The target is a bacterial 2-C-methyl-D-erythritol 2,4-cyclodiphosphate synthase, an enzyme of isoprenoid precursor synthesis. The site is a largely hydrophobic β-sheet face with charged residues and loops around it. The binder, an 86-residue miniprotein, meets it mainly through its third strand and second helix.

Target sequence: MNSENLFVGIGFDSHRFKKGNGLILAGVFIPFDKSFDAHSDGDIVCHSIIDAILGALPIEFEYNNIGTIFPDNDPKFKNANSLELLNTVVTKISNEFLINNCDVIVVLQEPKLRDYLNDMISNLKRILKTERVNIKPKTGEFMGFIGNKEGAAAFSVISISKKRS

Starting binder: MDELAEEIREKLEAAFDDDDLEVEFELSRTDDGGYRLSFTVRLKDTNRPLFAKESGTFDNEDDLREYVDIAIELIERALRIARELQ

Co-folded model of the target and the binder:
Amino acid sequence: MNSENLFVGIGFDSHRFKKGNGLILAGVFIPFDKSFDAHSDGDIVCHSIIDAILGALPIEFEYNNIGTIFPDNDPKFKNANSLELLNTVVTKISNEFLINNCDVIVVLQEPKLRDYLNDMISNLKRILKTERVNIKPKTGEFMGFIGNKEGAAAFSVISISKKRS
Amino acid sequence: MDELAEEIREKLEAAFDDDDLEVEFELSRTDDGGYRLSFTVRLKDTNRPLFAKESGTFDNEDDLREYVDIAIELIERALRIARELQ
């Protein structure tokens, strides 16, 4: 394996639910009688992917953490939703890195995601600029708040390659 | 010897059984009685980590096992795709 150009990161995010009218996952609104209990839109898919990208980047890379990508004094990022934040992260790295793949596992009991997966994947393919995107919903394995229908989690893997100059 | 740590070690070593790779992990208990896992997959020839992630905490062993299974599935797929693109 040519190791010098390959970087892999894994990301994770989870939120409990609160009373509400739906979830946002990968930028897609999904009707549900609960929403994520979060200060943002709670998009655990986008957040886990951002976490995975940051984890894959070399520590010496200029935009390797949230603070360097989203300076507090930049008004462009005020009130941005999670899909817009993900786009910003990808844009910041795109001169040096290509995203090879993005695989996501979303763990929740309900709602069922089947009817929304194509739109979710389409959003991510457009933002990540790769056709190698997959999202798998899973149920029933976690014993805590997810198994009790009180929340959801997302796990993401990103592999990236350094661009040849 | 912790039976859970041995189980996880066996899963990780089997999943990343490759002459080019080395796997290390640490399983610890949190103050609240939960579990924290970190593991690293390294390239032997450069000693550079391909992947290193400290997980969050898990309340119970079954949640930790599910995390490990998910992580293995995702990382194995990412490595396979990267090899195909070479």

All structures and outcomes here are computed, and none has been checked by experiment. Each design is made from, and compared with, the parent sequence, meaning the best so far. Residues belong to the binder unless marked as the target's.

## Design 1

Methionine goes in place of Leu43, a second-strand residue touching target Ser3. Predicted binding holds, and the parent sequence stays. Met43 also reaches target Met1, and Gln86 gains contacts nearby, but extra contact with this probably mobile terminus seems worth little.

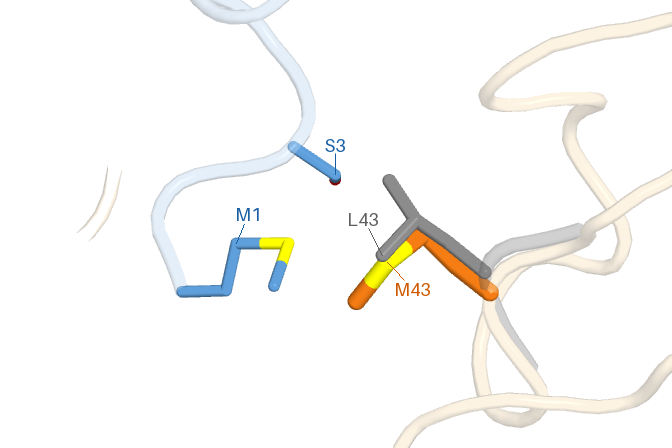
Methionine in place of Leu43 near target Met1 and Ser3, with the old side chain gray, the new one orange and target residues blue. Here and below, any dashes link polar atoms that lie close in one sampled model; the discussion ignores those that don't recur across predictions.

## Design 2

The edits are tyrosine in place of Lys53, isoleucine in place of Asp62 and leucine in place of Arg83. Third-strand Lys53 touches target Ile10, hydrogen-bonds to its backbone and forms a salt bridge with target Asp51. In the second helix, Asp62 has no steady partner and Arg83 touches target Met1.

Modelled binding is preserved, and the edits are not kept. Tyr53 retains only the nonpolar contact, Leu83 loses its partner, and Ile62 meets target Met143. New hydrophobic contact may offset the lost polar bonds.

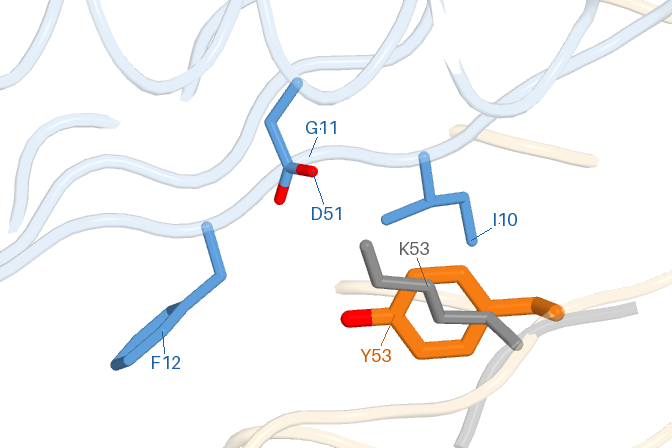
Tyrosine in place of Lys53, with target Ile10, Gly11, Phe12 and Asp51.

## Design 3

Tryptophan goes in place of Tyr67 and glycine in place of Ala82, helix residues that touch target Phe155 and Leu6 respectively. The predicted outcome is a large loss of affinity, with no reliable bound structure. The bigger ring may crowd the interface, or glycine may loosen the helix.

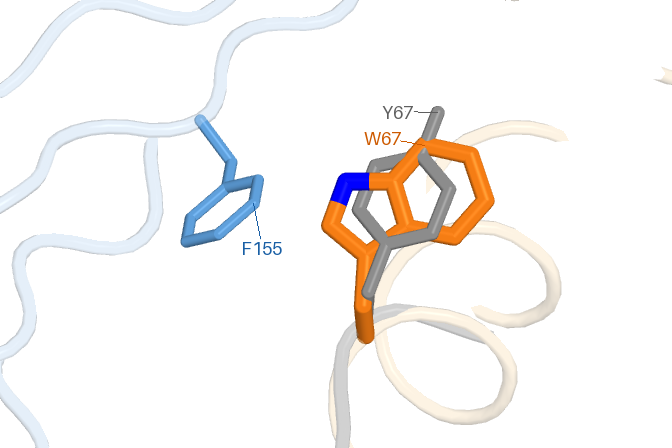
Tryptophan in place of Tyr67, overlaid on the parent pose beside target Phe155.

## Design 4

This design has arginine in place of Leu50, leucine in place of Ile70 and lysine in place of Arg83. Leu50 touches target Leu6 and pairs backbones with target Val8. Ile70 rests against target Ile105 and Phe155, and Arg83 against target Met1.

The variant is predicted to bind less tightly than the parent sequence, and its placement is uncertain. A charge at the hydrophobic strand junction is a plausible cause, though the edits are not separated.

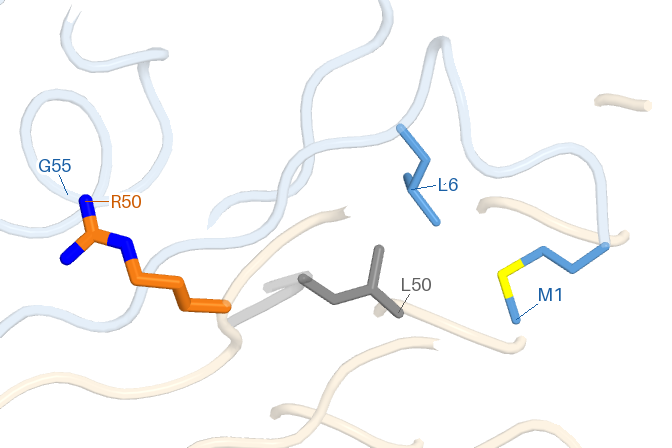
Arginine in place of Leu50, overlaid on the parent pose near target Met1, Leu6 and Gly55.

## Design 5

The helix takes serine in place of Asp63, isoleucine in place of Leu74 and serine in place of Ala82. Asp63 hydrogen-bonds to the backbone of target Met143, and Ala82 touches target Leu6. Leu74 sits centrally on target Asp103, Ile105, Phe155, Ser156 and Val157.

Predicted binding worsens, and no dependable pose emerges. Isoleucine's branch near the backbone may fit the central position poorly, but either serine could also contribute.

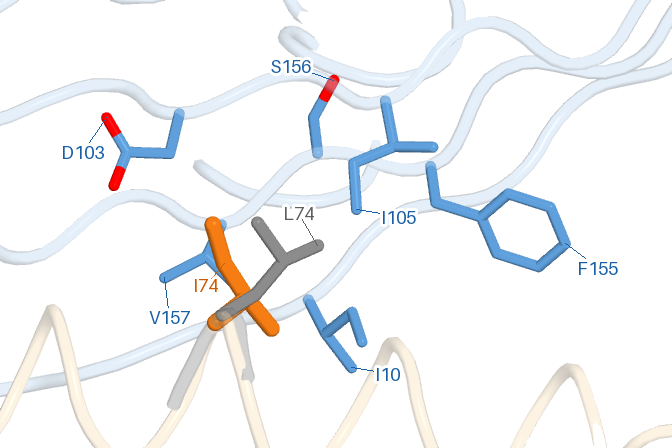
Isoleucine in place of Leu74, overlaid on the parent pose among target Asp103, Ile105, Phe155 and Val157.

## Design 6

Here isoleucine goes in place of Lys53, alanine in place of Ile70 and tryptophan in place of Arg77. Lys53 and Arg77 form salt bridges with target Asp51 and Asp103 respectively, while Ile70 covers target Ile105 and Phe155.

Modelled binding is greatly diminished, and the binder cannot be placed reliably. Removing two charge pairs while shrinking a hydrophobic contact probably costs too much at once.

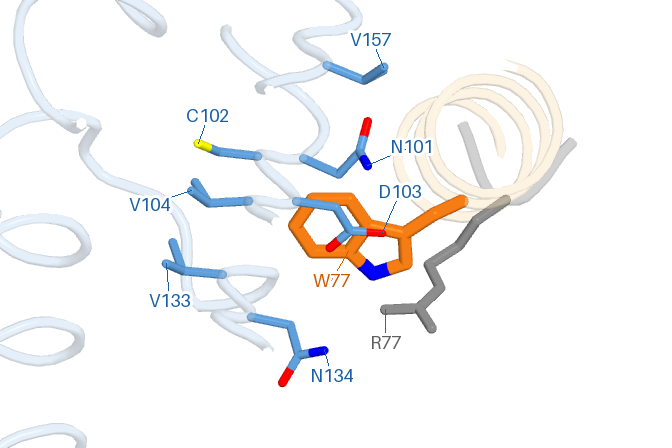
Tryptophan in place of Arg77, overlaid on the parent pose near target Asn101, Asp103 and Asn134.

## Design 7

Isoleucine goes in place of Leu85, which touches target Asn100 at the helix's end. The prediction is essentially no change in affinity, so the parent sequence stays. Ile85 adds target Arg132, while Arg48 loses a hydrogen bond to target Leu6. This peripheral position apparently accepts either shape.

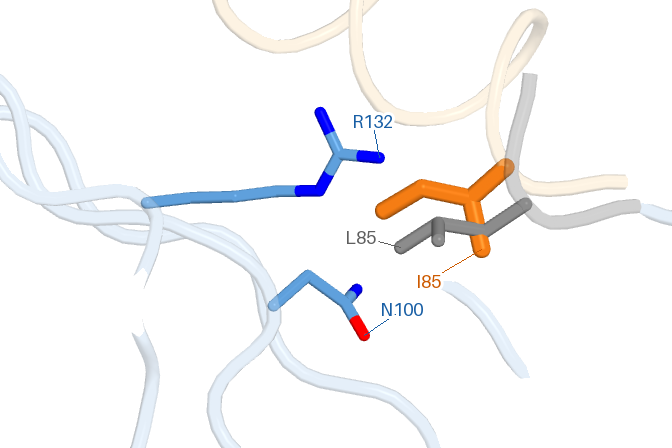
Isoleucine in place of Leu85, with target Asn100 and Arg132.

## Design 8

Threonine goes in place of Ala78, which faces target Val157, and tyrosine in place of Leu79, which touches target Met1. The variant is expected to bind far less tightly, and it has no trustworthy pose. Both side chains grow, which may hold the helix off the sheet.

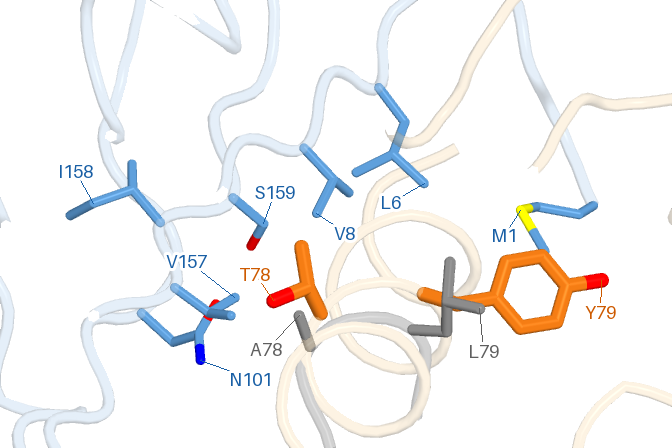
Threonine in place of Ala78 and tyrosine in place of Leu79, overlaid on the parent pose near target Met1, Leu6 and Val157.

## Design 9

The edits are methionine in place of Leu74, serine in place of Ala78 and glutamine in place of Leu79. The old residues touch the center of the target's sheet, its Val157 and its Met1, respectively.

Predicted binding worsens sharply, leaving the pose unresolved. Two nonpolar side chains turn polar and the central leucine changes shape, any of which could spoil the hydrophobic fit.

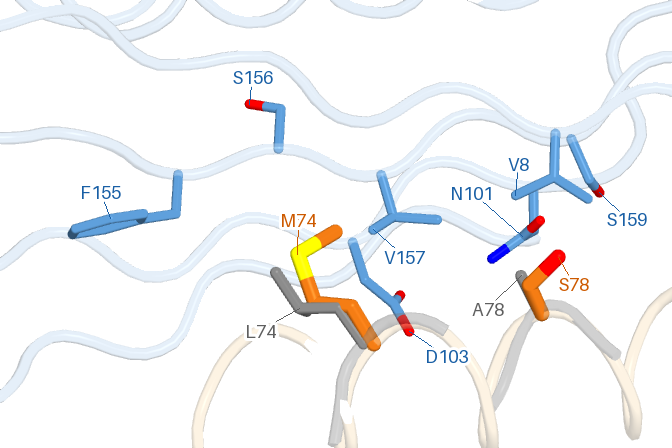
Methionine in place of Leu74 and serine in place of Ala78, overlaid on the parent pose near target Asp103, Phe155 and Val157.

## Design 10

Serine goes in place of Leu43, asparagine in place of Arg77 and tyrosine in place of Leu79. The leucines touch target Ser3 and Met1, and Arg77 pairs with target Asp103.

Modelled binding is diminished, with no well-defined complex. Short, neutral asparagine cannot replace the salt bridge, although the other edits may share the blame.

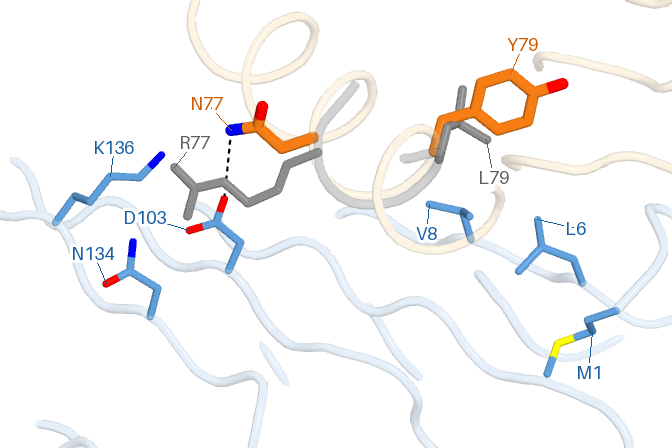
Asparagine in place of Arg77 and tyrosine in place of Leu79, with target Met1, Leu6, Asp103 and Lys136.

## Design 11

Glutamate goes in place of Ala71, a helix residue that just grazes target Ile10. The predicted outcome is a large loss of affinity, and no reliable pose is found. This lone edit probably forces a longer, charged side chain into a tight hydrophobic space.

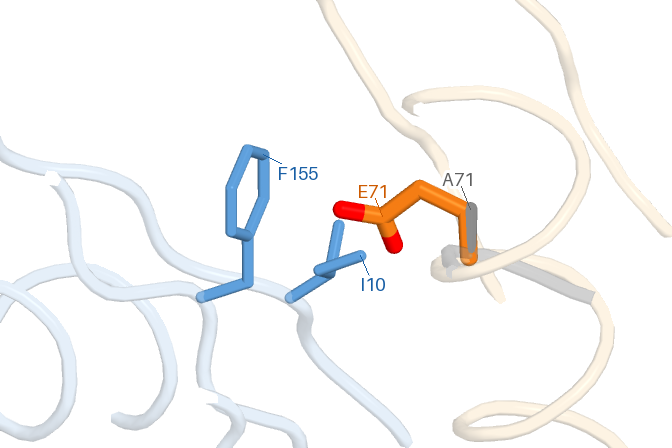
Glutamate in place of Ala71, overlaid on the parent pose near target Ile10 and Phe155.

## Design 12

This design has phenylalanine in place of Ile70, lysine in place of Glu73 and threonine in place of Ile81. Ile70 touches target Ile105 and Phe155, Glu73 forms salt bridges with target Lys136 and Lys138, and Ile81 touches target Asn101 and Arg132.

The variant is predicted to bind less tightly, and its position is uncertain. Repulsion between Lys73 and the target's lysines is a likely contributor.

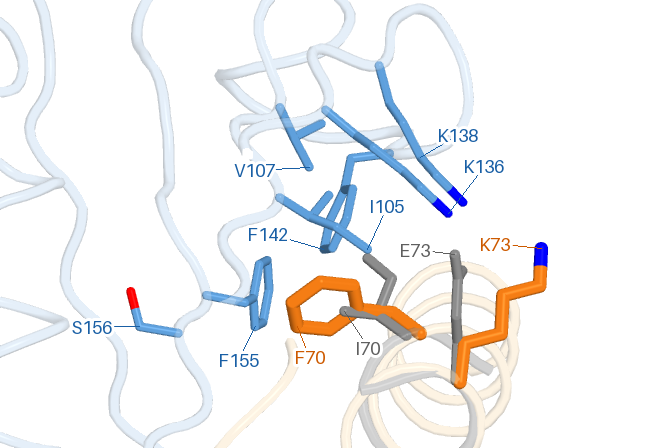
Phenylalanine in place of Ile70 and lysine in place of Glu73, overlaid on the parent pose near target Ile105, Lys136, Lys138 and Phe155.

## Design 13

Phenylalanine goes in place of Asp59, a loop residue with no steady target contact. Predicted binding improves, and this becomes the parent sequence. Phe59 has no lasting partner either. Elsewhere, Gln86 gains a hydrogen bond to the backbone of target Asn2, and Tyr67 leaves target Phe155. These contacts do not explain the gain.

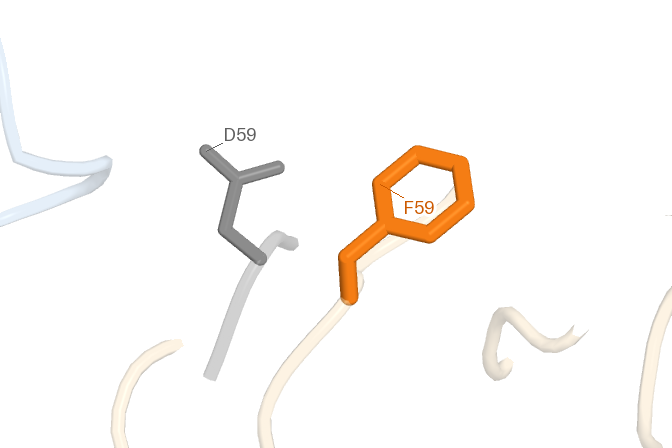
Phenylalanine in place of Asp59, with no target residue close enough to draw.

## Design 14

Glycine goes in place of Asp63, which touches target Met143 and hydrogen-bonds to its backbone. Modelled binding is diminished. Gly63 only brushes target Phe142 and Met143, and Glu66 loses a salt bridge with target Lys138. Aspartate probably anchors this end of the helix to the target's loop.

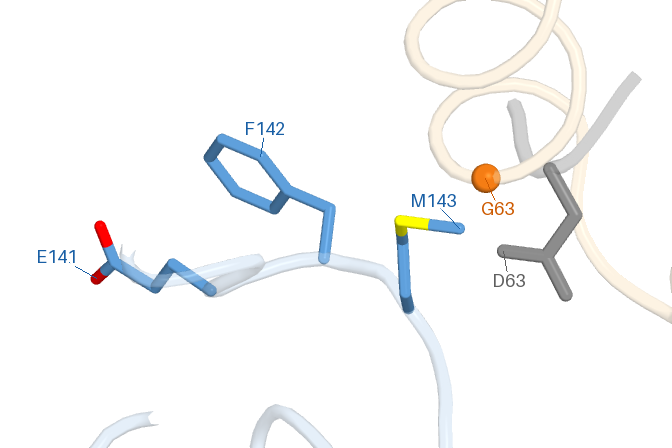
Glycine in place of Asp63, with target Glu141, Phe142 and Met143.

## Design 15

Histidine goes in place of Arg48, a loop residue that touches target Glu4 and hydrogen-bonds to the backbone of target Ser3 and Leu6. The predicted outcome is a loss of affinity. His48 keeps those contacts and adds target Phe7, while Ile75 loses target Ile10. The contacts offer no clear explanation.

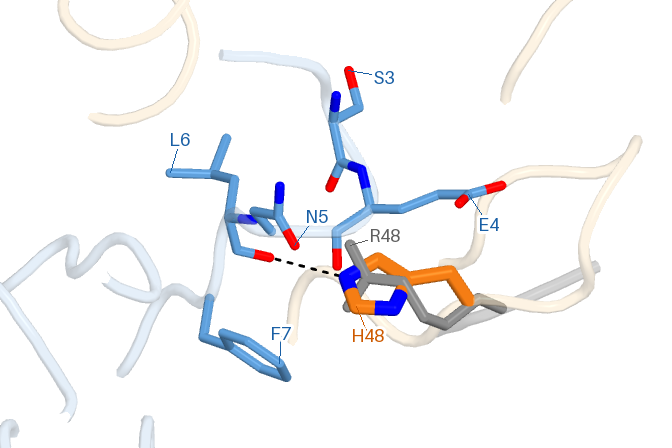
Histidine in place of Arg48, with target Ser3, Glu4, Leu6 and Phe7.

## Design 16

Histidine again goes in place of Arg48, beside target Ser3, Glu4 and Leu6, now with leucine in place of Phe51, which lies along target Val8, Gly9 and Ile10. The variant is expected to bind more tightly, and both edits enter the parent sequence.

His48 touches target Glu4 and Phe7 and keeps the bond to target Leu6. Leu51 touches only target Val8, and Tyr67 regains target Phe155. Since histidine alone fares worse, leucine makes the difference in this pairing, perhaps by letting the binder seat more comfortably.

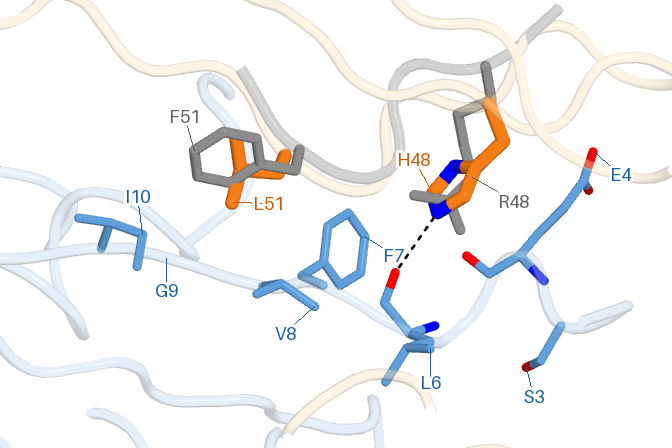
Histidine in place of Arg48 and leucine in place of Phe51, along target Glu4, Leu6, Phe7, Val8 and Ile10.

## Design 17

Aspartate goes in place of Ala52, a third-strand residue in faint contact with target Gly55. Predicted binding worsens sharply. Asp52 finds no steady partner, and Glu66 loses its salt bridge with target Lys138. Aspartate suits strands poorly and may also be repelled by target Asp51.

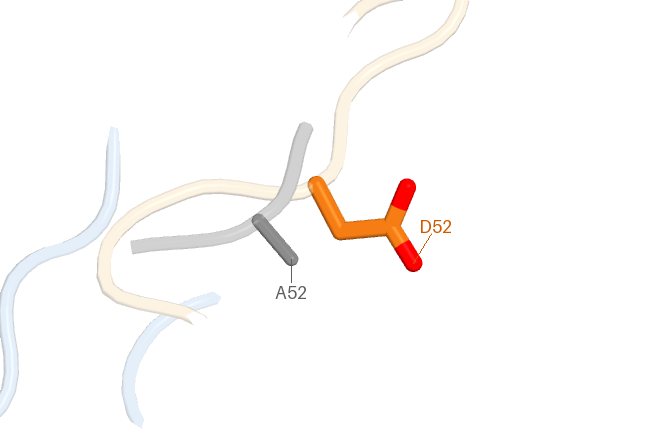
Aspartate in place of Ala52, with no target residue close enough to draw.

## Design 18

Valine goes in place of Arg36, valine in place of Pro49 and methionine in place of Glu66. Second-strand Arg36 has no steady partner, and loop residue Pro49 grazes target Phe7. Glu66 pairs with target Lys138 and touches target Phe142.

Modelled binding is enhanced, and all three edits are kept. Neither valine adds a contact, while Met66 lies against target Glu141 and Phe142. Glu73 picks up target Lys138, and Phe39 reaches target Ile10. Better hydrophobic contact or a steadier binder sheet could explain the gain, but no edit is isolated.

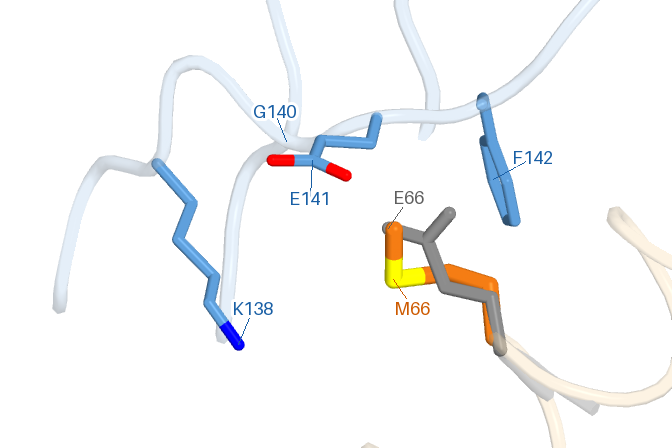
Methionine in place of Glu66, with target Lys138, Gly140, Glu141 and Phe142.

## What the predictions favor

Design 18 is the best overall, with a confidently modelled interface and far better predicted binding than the start. It carries Val36, His48, Val49, Leu51, Phe59 and Met66.

Final binder: MDELAEEIREKLEAAFDDDDLEVEFELSRTDDGGYVLSFTVRLKDTNHVLLAKESGTFFNEDDLRMYVDIAIELIERALRIARELQ

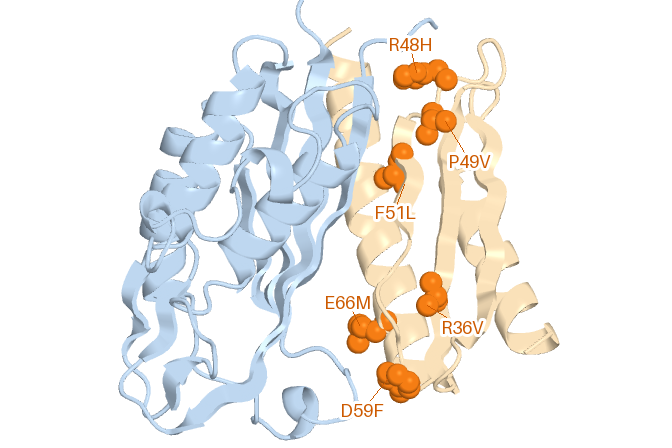
The final complex, with the target pale blue, the binder pale orange and side chains that differ from the start as orange spheres.

The predictions favor a strand paired with the target's Val8 and Ile10 backbone region, with leucines at 50 and 51, the latter alongside His48. Beside it, the helix lays Tyr67, Ile70 and Leu74 over target Ile105, Phe155 and Val157, with small alanines at 71 and 78. Met66 adds a nonpolar contact with target Phe142.

Around this core, the favored design has Arg77 facing target Asp103, Glu73 facing target Lys136 and Lys138, and Asp63 bonding to the backbone of target Met143. Lys53 pairs with target Asp51 but appears replaceable, and positions 43 and 85 accept similar hydrophobic residues.

The clearest things to avoid are acidic side chains at 52 and 71, glycine at 63, and histidine at 48 while Phe51 remains. Changes at 70, 74, 77 and 78 also look risky, though that evidence comes only from combined edits.